Scientist: The target is a DUF285 domain-containing protein from the Mycoplasma mycoides group.

Target sequence: MSKVKSLYNTFAGAVSFNRNISNWVTSNVENMQGTFSRAKSFSQNLSKWDVKKVIITKDFNKEVQNTFGNENLPKFNISITYSK

Starting nanobody, numbered sequentially: QVQLVESGGGLVQPGGSLRLSCAASGFTISSNIVNWYRQVPGQGLEWVTSIFTDGETFYADSVKGRFTVSRDNPKSTVSLQMNSLKPEDTGVYYCMAFNPYSPEDTHWGQGTQVTVSS

Predicted structure:
């Protein structure tokens, strides 16, 4: 089975997390589902993340669109979708 | 050849303690961020804690003050000390390790059951 390159739920619910992770290598990541879902304090600028291979964005910033959105988001080629 | 294996789960009474271990085989864990998740059947994964390569730690509010994550890079292990356990801590606990500078090498454990029941 080939490896899935995934940040699935990596910081989901991490309400105090706000470490600068803008220098992470993301060029092979395909799945960013829920990565910052409910990450209420996160506000770092991820607009330089390489997201060319990302195909799953569901709930990426669920419940924190007002604090982690706009210009700080990765420049996804597809829309972020939300469950419910 | 590369594996990440959890151990240390079991049945405990409320207020008890368990120590989980997450052991890397075929690689050293020193370049990896390690996350712990837990899952109740029929629900999604819940992030519990992260430990970064420099030793900085982050915890879900529901476990702060009760759980402590630590790493032993020479032994390629990460441990999760769980104290003051509650029934709501019941679930399958997974560790996941990834290198933030080469994330295609993400590794998941198979999980270890923790049951907190009176």
């Amino acid at each position: 089975m080939s490896k899935v390159k995934s940040l699935y739920n990596t910081f989901a619910g991490a309400v105090s997390f706000n470490r600068n992770i803008s220098n992470w290598v993301t060029s092979n990541v395909e799945n960013m589902q829920g990565t910052f879902s409910r990450a209420k304090s996160f506000s770092q600028n991820l607009s330089k993340w390489d997201v060319k291979k990302v195909i799953i964005t569901k709930d990426f910033n669920k419940e924190v669109q007002n604090t982690f959105g706009n210009e700080n988001l990765p420049k996804f080629n597809i829309s972020i979708t939300y469950s419910k | 050849q590369v594996q990440l294996v959890e151990s240390g789960g079991g049945l405990v009474q409320p207020g008890g303690s368990l120590r989980l271990s997450c052991a890397a085989s075929g690689f050293t864990i020193s370049s990896n961020i390690v996350n712990w998740y837990r899952q109740v059947p029929g629900q999604g994964l819940e992030w519990v804690t992260s430990i970064f390569t420099d030793g900085e730690t982050f915890y879900a509010d529901s476990v702060k003050g009760r759980f402590t994550v630590s790493r032993d890079n020479p032994k390629s292990t990460v441990s999760l000390q769980m104290n003051s356990l509650k029934p709501e801590d019941t679930g399958v606990y997974y560790c996941m390790a990834f290198n933030p500078y080469s994330p295609e090498d993400t590794h998941w454990g198979q999980g270890t059951q923790v049951t907190v029941s009176s």

Colleague: Every structure and every effect on binding discussed here is computed rather than measured.

Scientist: What does Phe58→Tyr do in the nanobody's CDR2?

Colleague: It performs about the same in silico, so the starting design stays. Phe58 lies against the target's Phe17 and Arg19. Tyrosine keeps the ring and adds a hydroxyl, but its placement is too uncertain to describe.

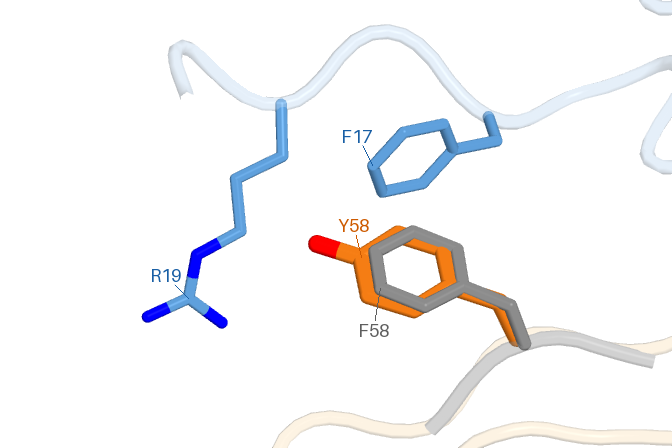
Phe58→Tyr beside the target's Phe17 and Arg19, with the old side chain gray, the new one orange and target residues blue. Throughout, dashed lines are the polar contacts of just the one model drawn; the description keeps to bonds found in a majority of the models.

Scientist: And Pro103→Leu, in CDR3?

Colleague: That outperforms the start in silico and becomes the best design so far. Proline touches the target's Val25 and Val29, while leucine touches only Val25. The contacts don't explain the gain, though leucine may fit that hydrophobic spot better or free the loop's backbone.

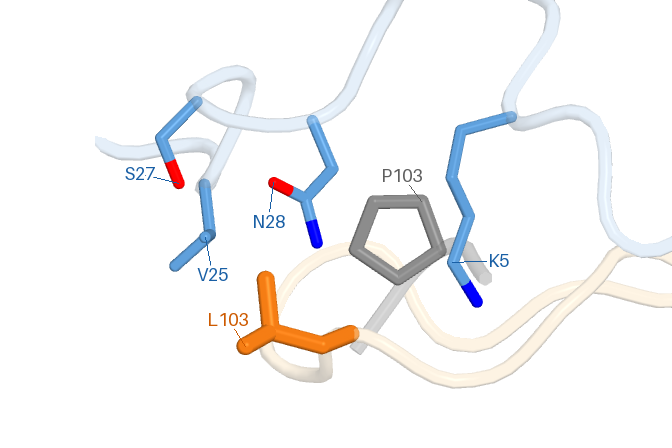
Pro103→Leu near the target's Lys5, Val25, Ser27 and Asn28, with the old binder laid onto the new pose.

Scientist: With Leu103 in place, what about Tyr101→Leu in the same loop?

Colleague: It underperforms the best design so far by a wide margin. Tyr101 hydrogen-bonds to the target's Asn23 and rests against Asn23 and Trp24. Leucine yields no reliable pose, perhaps because a branched side chain cannot replace a flat ring there.

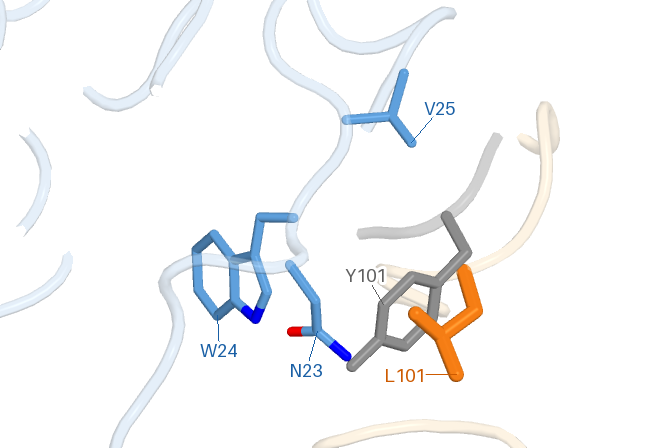
Tyr101→Leu with the target's Asn23, Trp24 and Val25.

Scientist: What if the replacement is small and polar, Tyr101→Ser?

Colleague: This also underperforms badly, with no dependable pose. Serine has a hydroxyl, but probably lacks the reach and surface to cover the target's Asn23 and Trp24.

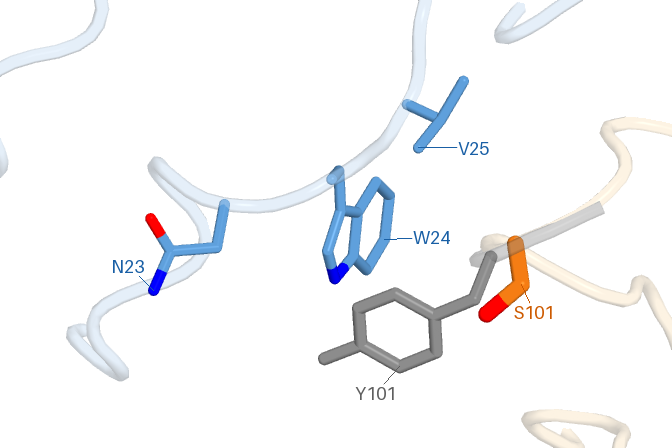
Tyr101→Ser alongside the target's Asn23, Trp24 and Val25.

Scientist: How does Phe52→Trp/Asp105→Leu fare?

Colleague: The pair underperforms in silico. Phe52, in CDR2, nestles among the target's Phe11, Phe17, Arg19 and Trp24, whereas Asp105, in CDR3, only grazes target residues Ser2 to Lys5. Tryptophan might crowd that cluster, but the pose is uncertain and the two mutations can't be separated.

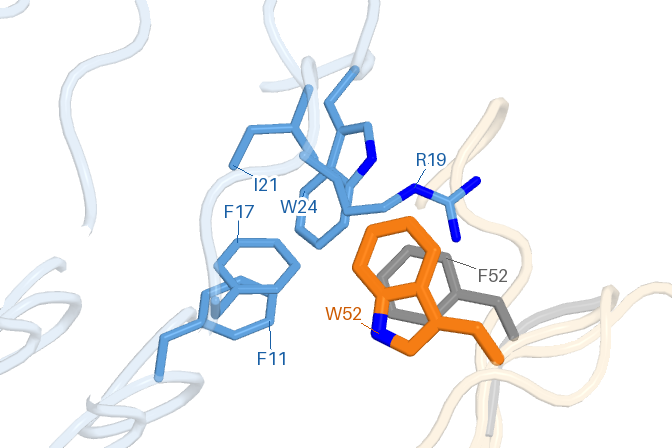
Phe52→Trp among the target's Phe11, Phe17, Arg19, Ile21 and Trp24.

Scientist: What happens with Tyr101→His?

Colleague: It heavily underperforms the best design so far and cannot be placed with confidence. Histidine is aromatic, but its smaller, more polar ring may be a poor partner for the target's Trp24.

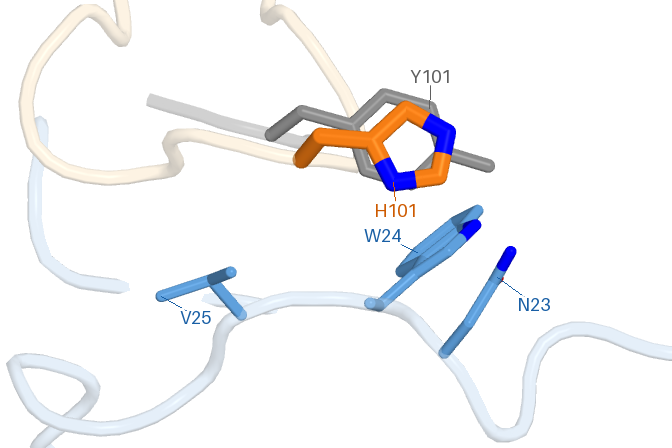
Tyr101→His next to the target's Asn23, Trp24 and Val25.

Scientist: And Phe58→Leu/Asp105→Asn?

Colleague: Together they underperform severely, leaving the pose unresolved. One mutation removes the ring against the target's Phe17 and Arg19, and the other removes a charge at the interface's edge. I suspect the ring, though this design doesn't isolate it.

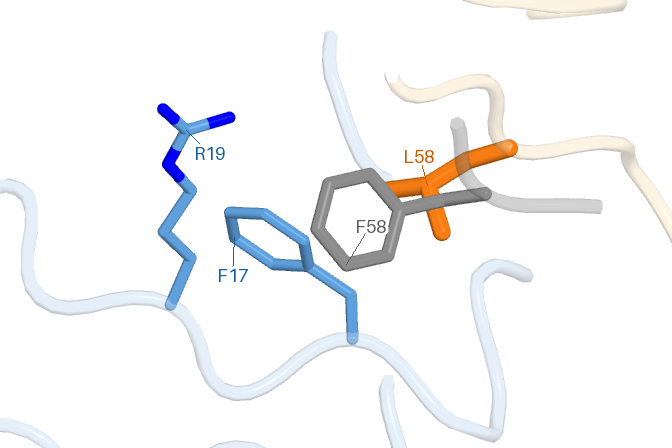
Phe58→Leu with the target's Phe17 and Arg19.

Scientist: What does Phe52→Met do on its own?

Colleague: The design underperforms by a long way and has no trustworthy pose. Methionine is hydrophobic but flexible, and the target's Phe11, Phe17 and Trp24 may need a rigid ring to press against.

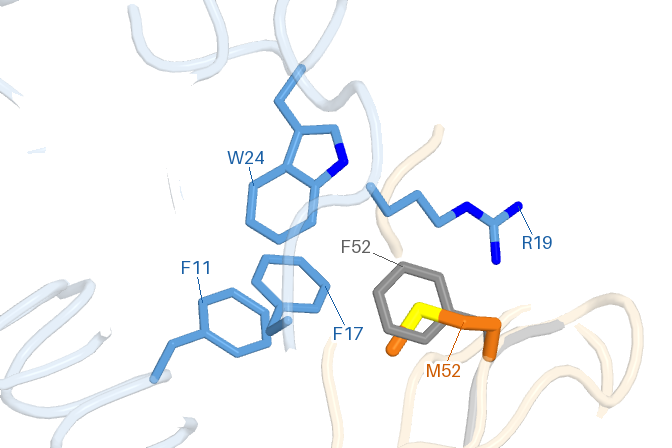
Phe52→Met near the target's Phe11, Phe17, Arg19 and Trp24, with the variant laid onto the earlier design's pose.

Scientist: And the same substitution nearby, Phe58→Met?

Colleague: In silico it greatly underperforms, again without a settled pose. Since tyrosine is tolerated here, the target's Phe17 and Arg19 seem to favor an aromatic face, which can meet both another ring and arginine's flat, charged end.

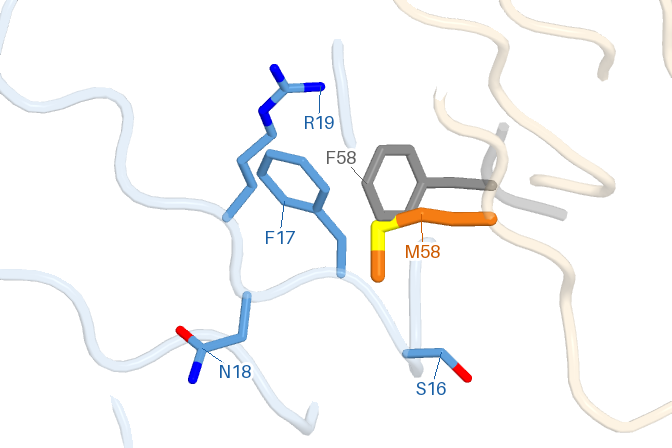
Phe58→Met by the target's Ser16, Phe17, Asn18 and Arg19.

Scientist: How about Phe52→Tyr?

Colleague: It underperforms sharply, and no clear pose emerges. The only addition is a hydroxyl, which may lack room or a hydrogen-bond partner among the target's Phe11, Phe17, Arg19 and Trp24. Position 52 appears more selective than 58.

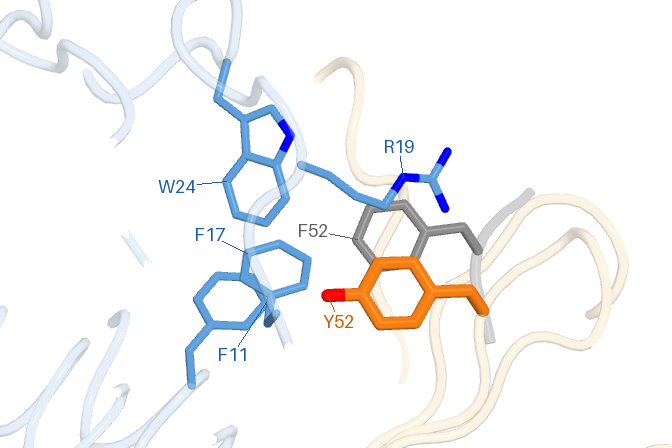
Phe52→Tyr amid the target's Phe11, Phe17, Arg19 and Trp24.

Scientist: What comes of Asp105→Tyr?

Colleague: This one underperforms the best design so far. Where aspartate skims the target's N-terminus, tyrosine lies against its Met1 and Ser2. The binder's Tyr59 gains a backbone hydrogen bond to target Ser16, and Leu103 reaches target Leu7, but Tyr101 loses its packing against target Asn23. The added bulk may shift CDR3 away from a more useful contact.

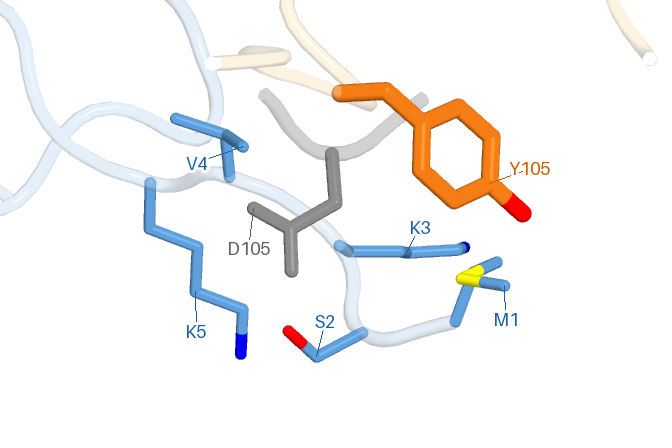
Asp105→Tyr along the target's Met1, Ser2, Lys3, Val4 and Lys5.

Scientist: What about Phe52→Leu/Phe98→Leu/Asp105→Asn?

Colleague: The combination underperforms drastically, with no credible pose. It removes the ring at 52, the charge at 105, and a CDR3 ring at 98 that touches the target's Thr10 and Trp24. Other results make position 52 a suspect, but no single mutation can be blamed.

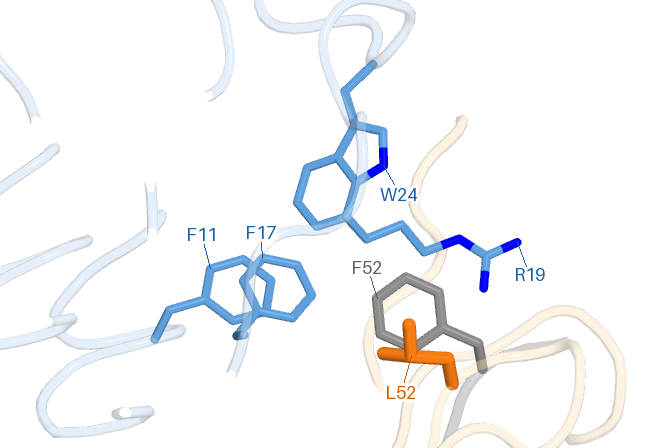
Phe52→Leu with the target's Phe11, Phe17, Arg19 and Trp24.

Scientist: And Phe52→Tyr/Leu103→Pro?

Colleague: It substantially underperforms, and its placement is uncertain. Restoring proline gives up leucine's contact with the target's Val25, while Tyr52 already causes a large predicted loss by itself.

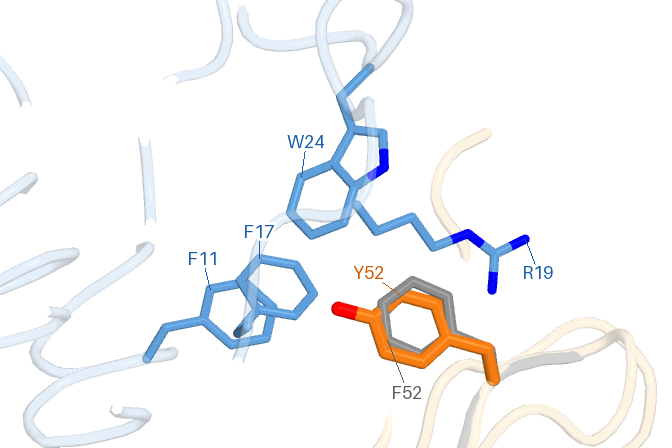
Phe52→Tyr near the target's Phe11, Phe17, Arg19 and Trp24, with the variant laid onto the earlier design's pose.

Scientist: How does Phe52→Tyr/Leu103→Val/Asp105→Met compare?

Colleague: Here too the design underperforms by a lot and lacks a reliable pose. Valine shortens the side chain facing the target's Val25, and methionine puts a hydrophobic group by its N-terminus. With Tyr52 present, we learn little about either.

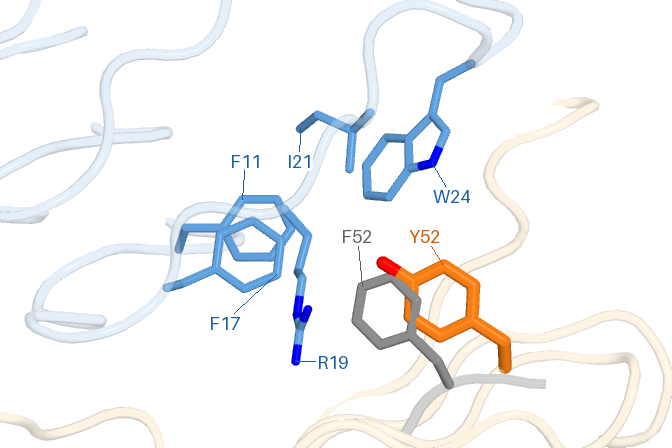
Phe52→Tyr beside the target's Phe11, Phe17, Arg19, Ile21 and Trp24.

Scientist: What does Thr106→Asp do in CDR3?

Colleague: It outperforms in silico and takes over as the best design so far. Threonine only brushes the target's Val4 and Ser6, whereas aspartate sits against Lys5 and hydrogen-bonds to the Ser6 backbone. The binder's Asn99 and Ser102 gain backbone hydrogen bonds to target Lys5, and Asp105 settles against target Ser2. A negative charge plausibly suits this lysine-bearing stretch and helps anchor the loop.

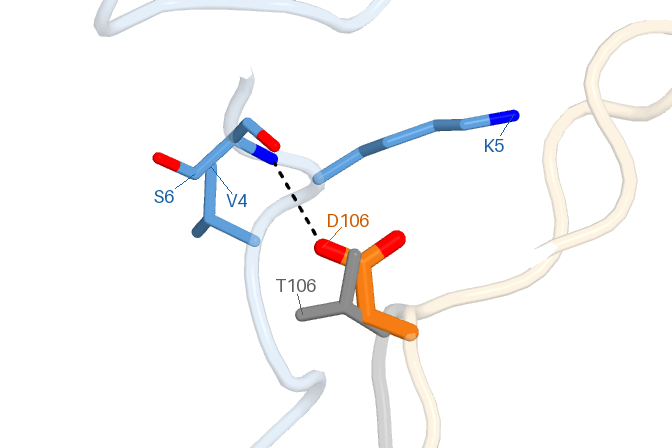
Thr106→Asp with the target's Val4, Lys5 and Ser6.

Scientist: Building on that, what about Thr57→Ala/Asp105→Pro?

Colleague: The pair outperforms the best design so far, and both mutations carry forward. Position 57, in CDR2, makes no lasting target contact before or after. Proline keeps Asp105's contact with the target's Lys3, but drops the hydrogen bond to its backbone and the contact with Ser2. The binder's framework Tyr37 gains a hydrogen bond to target Thr10. Proline may stiffen the loop usefully, though neither mutation is tested alone.

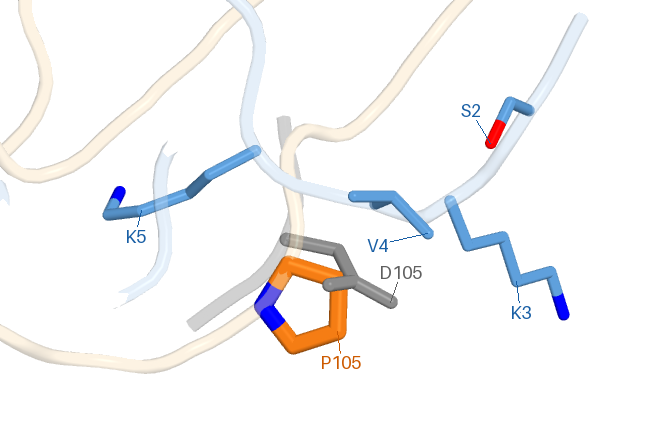
Asp105→Pro beside the target's Ser2, Lys3, Val4 and Lys5.

Scientist: And Ile33→Leu/Phe98→Leu/Tyr101→Phe?

Colleague: In silico, this outperforms the best design so far, and all three are kept. Leu33, in CDR1, still touches the target's Trp24, as does Leu98, which also reaches Lys5. Phe101 stays against the target's Asn23 and Trp24, suggesting that the ring matters more than the hydroxyl.

The binder's Asn35 gains a hydrogen bond to the target's Thr10 backbone, and Tyr37 switches its bond to that backbone too. Binder Trp47 gains contact with target Gly13, while binder Leu45 loses its contacts with target Tyr8 and Asn9. The credit can't be divided among the mutations.

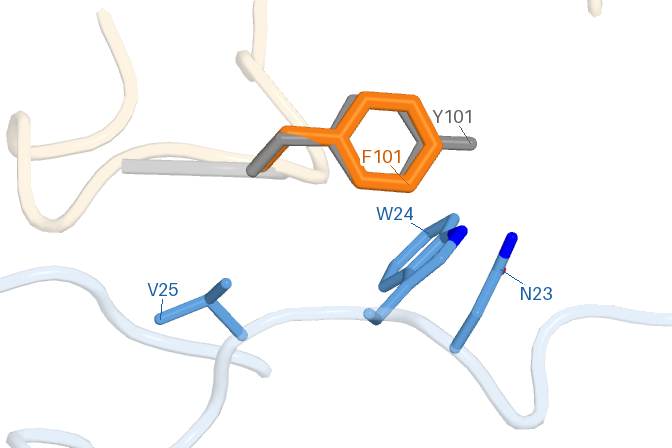
Tyr101→Phe with the target's Asn23, Trp24 and Val25.

Scientist: Which design is best overall?

Colleague: That last one, which far outperforms the start in silico and has a confidently predicted interface. It carries Ile33→Leu/Thr57→Ala/Phe98→Leu/Tyr101→Phe/Pro103→Leu/Asp105→Pro/Thr106→Asp.

Final sequence: QVQLVESGGGLVQPGGSLRLSCAASGFTISSNLVNWYRQVPGQGLEWVTSIFTDGEAFYADSVKGRFTVSRDNPKSTVSLQMNSLKPEDTGVYYCMALNPFSLEPDHWGQGTQVTVSS

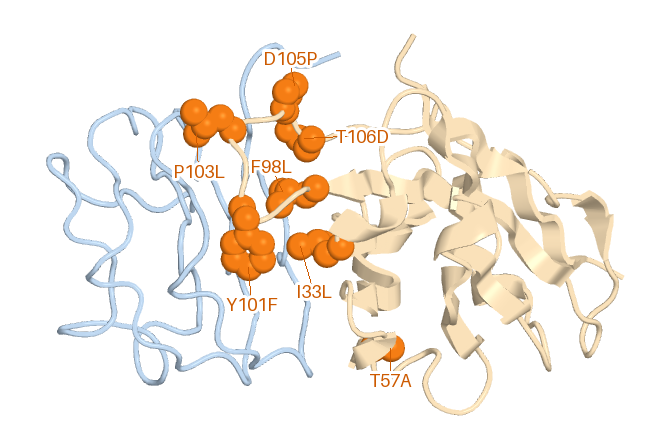
The final complex, with the target pale blue, the binder pale orange and side chains that differ from the start as orange spheres.

Scientist: So what does this target want from a binder?

Colleague: The predictions favor hydrophobic cover around the target's Trp24, supplied by the binder's Leu33, Phe52, Leu98, Pro100 and Phe101. Position 52 does best as phenylalanine, while 58 and 101 appear to accept phenylalanine or tyrosine. The binder's Asp54 and Glu56 form salt bridges with target Arg19, and Asp61 with target Lys40, though these acids are never varied.

In CDR3, the predictions favor leucine at 103 against the target's Val25 and aspartate at 106 by its Lys5 and Ser6. Proline at 105 is favored together with Ala57. They argue against replacing Phe52, even with tyrosine, removing the ring at 58, putting leucine, serine or histidine at 101, or placing tyrosine at 105.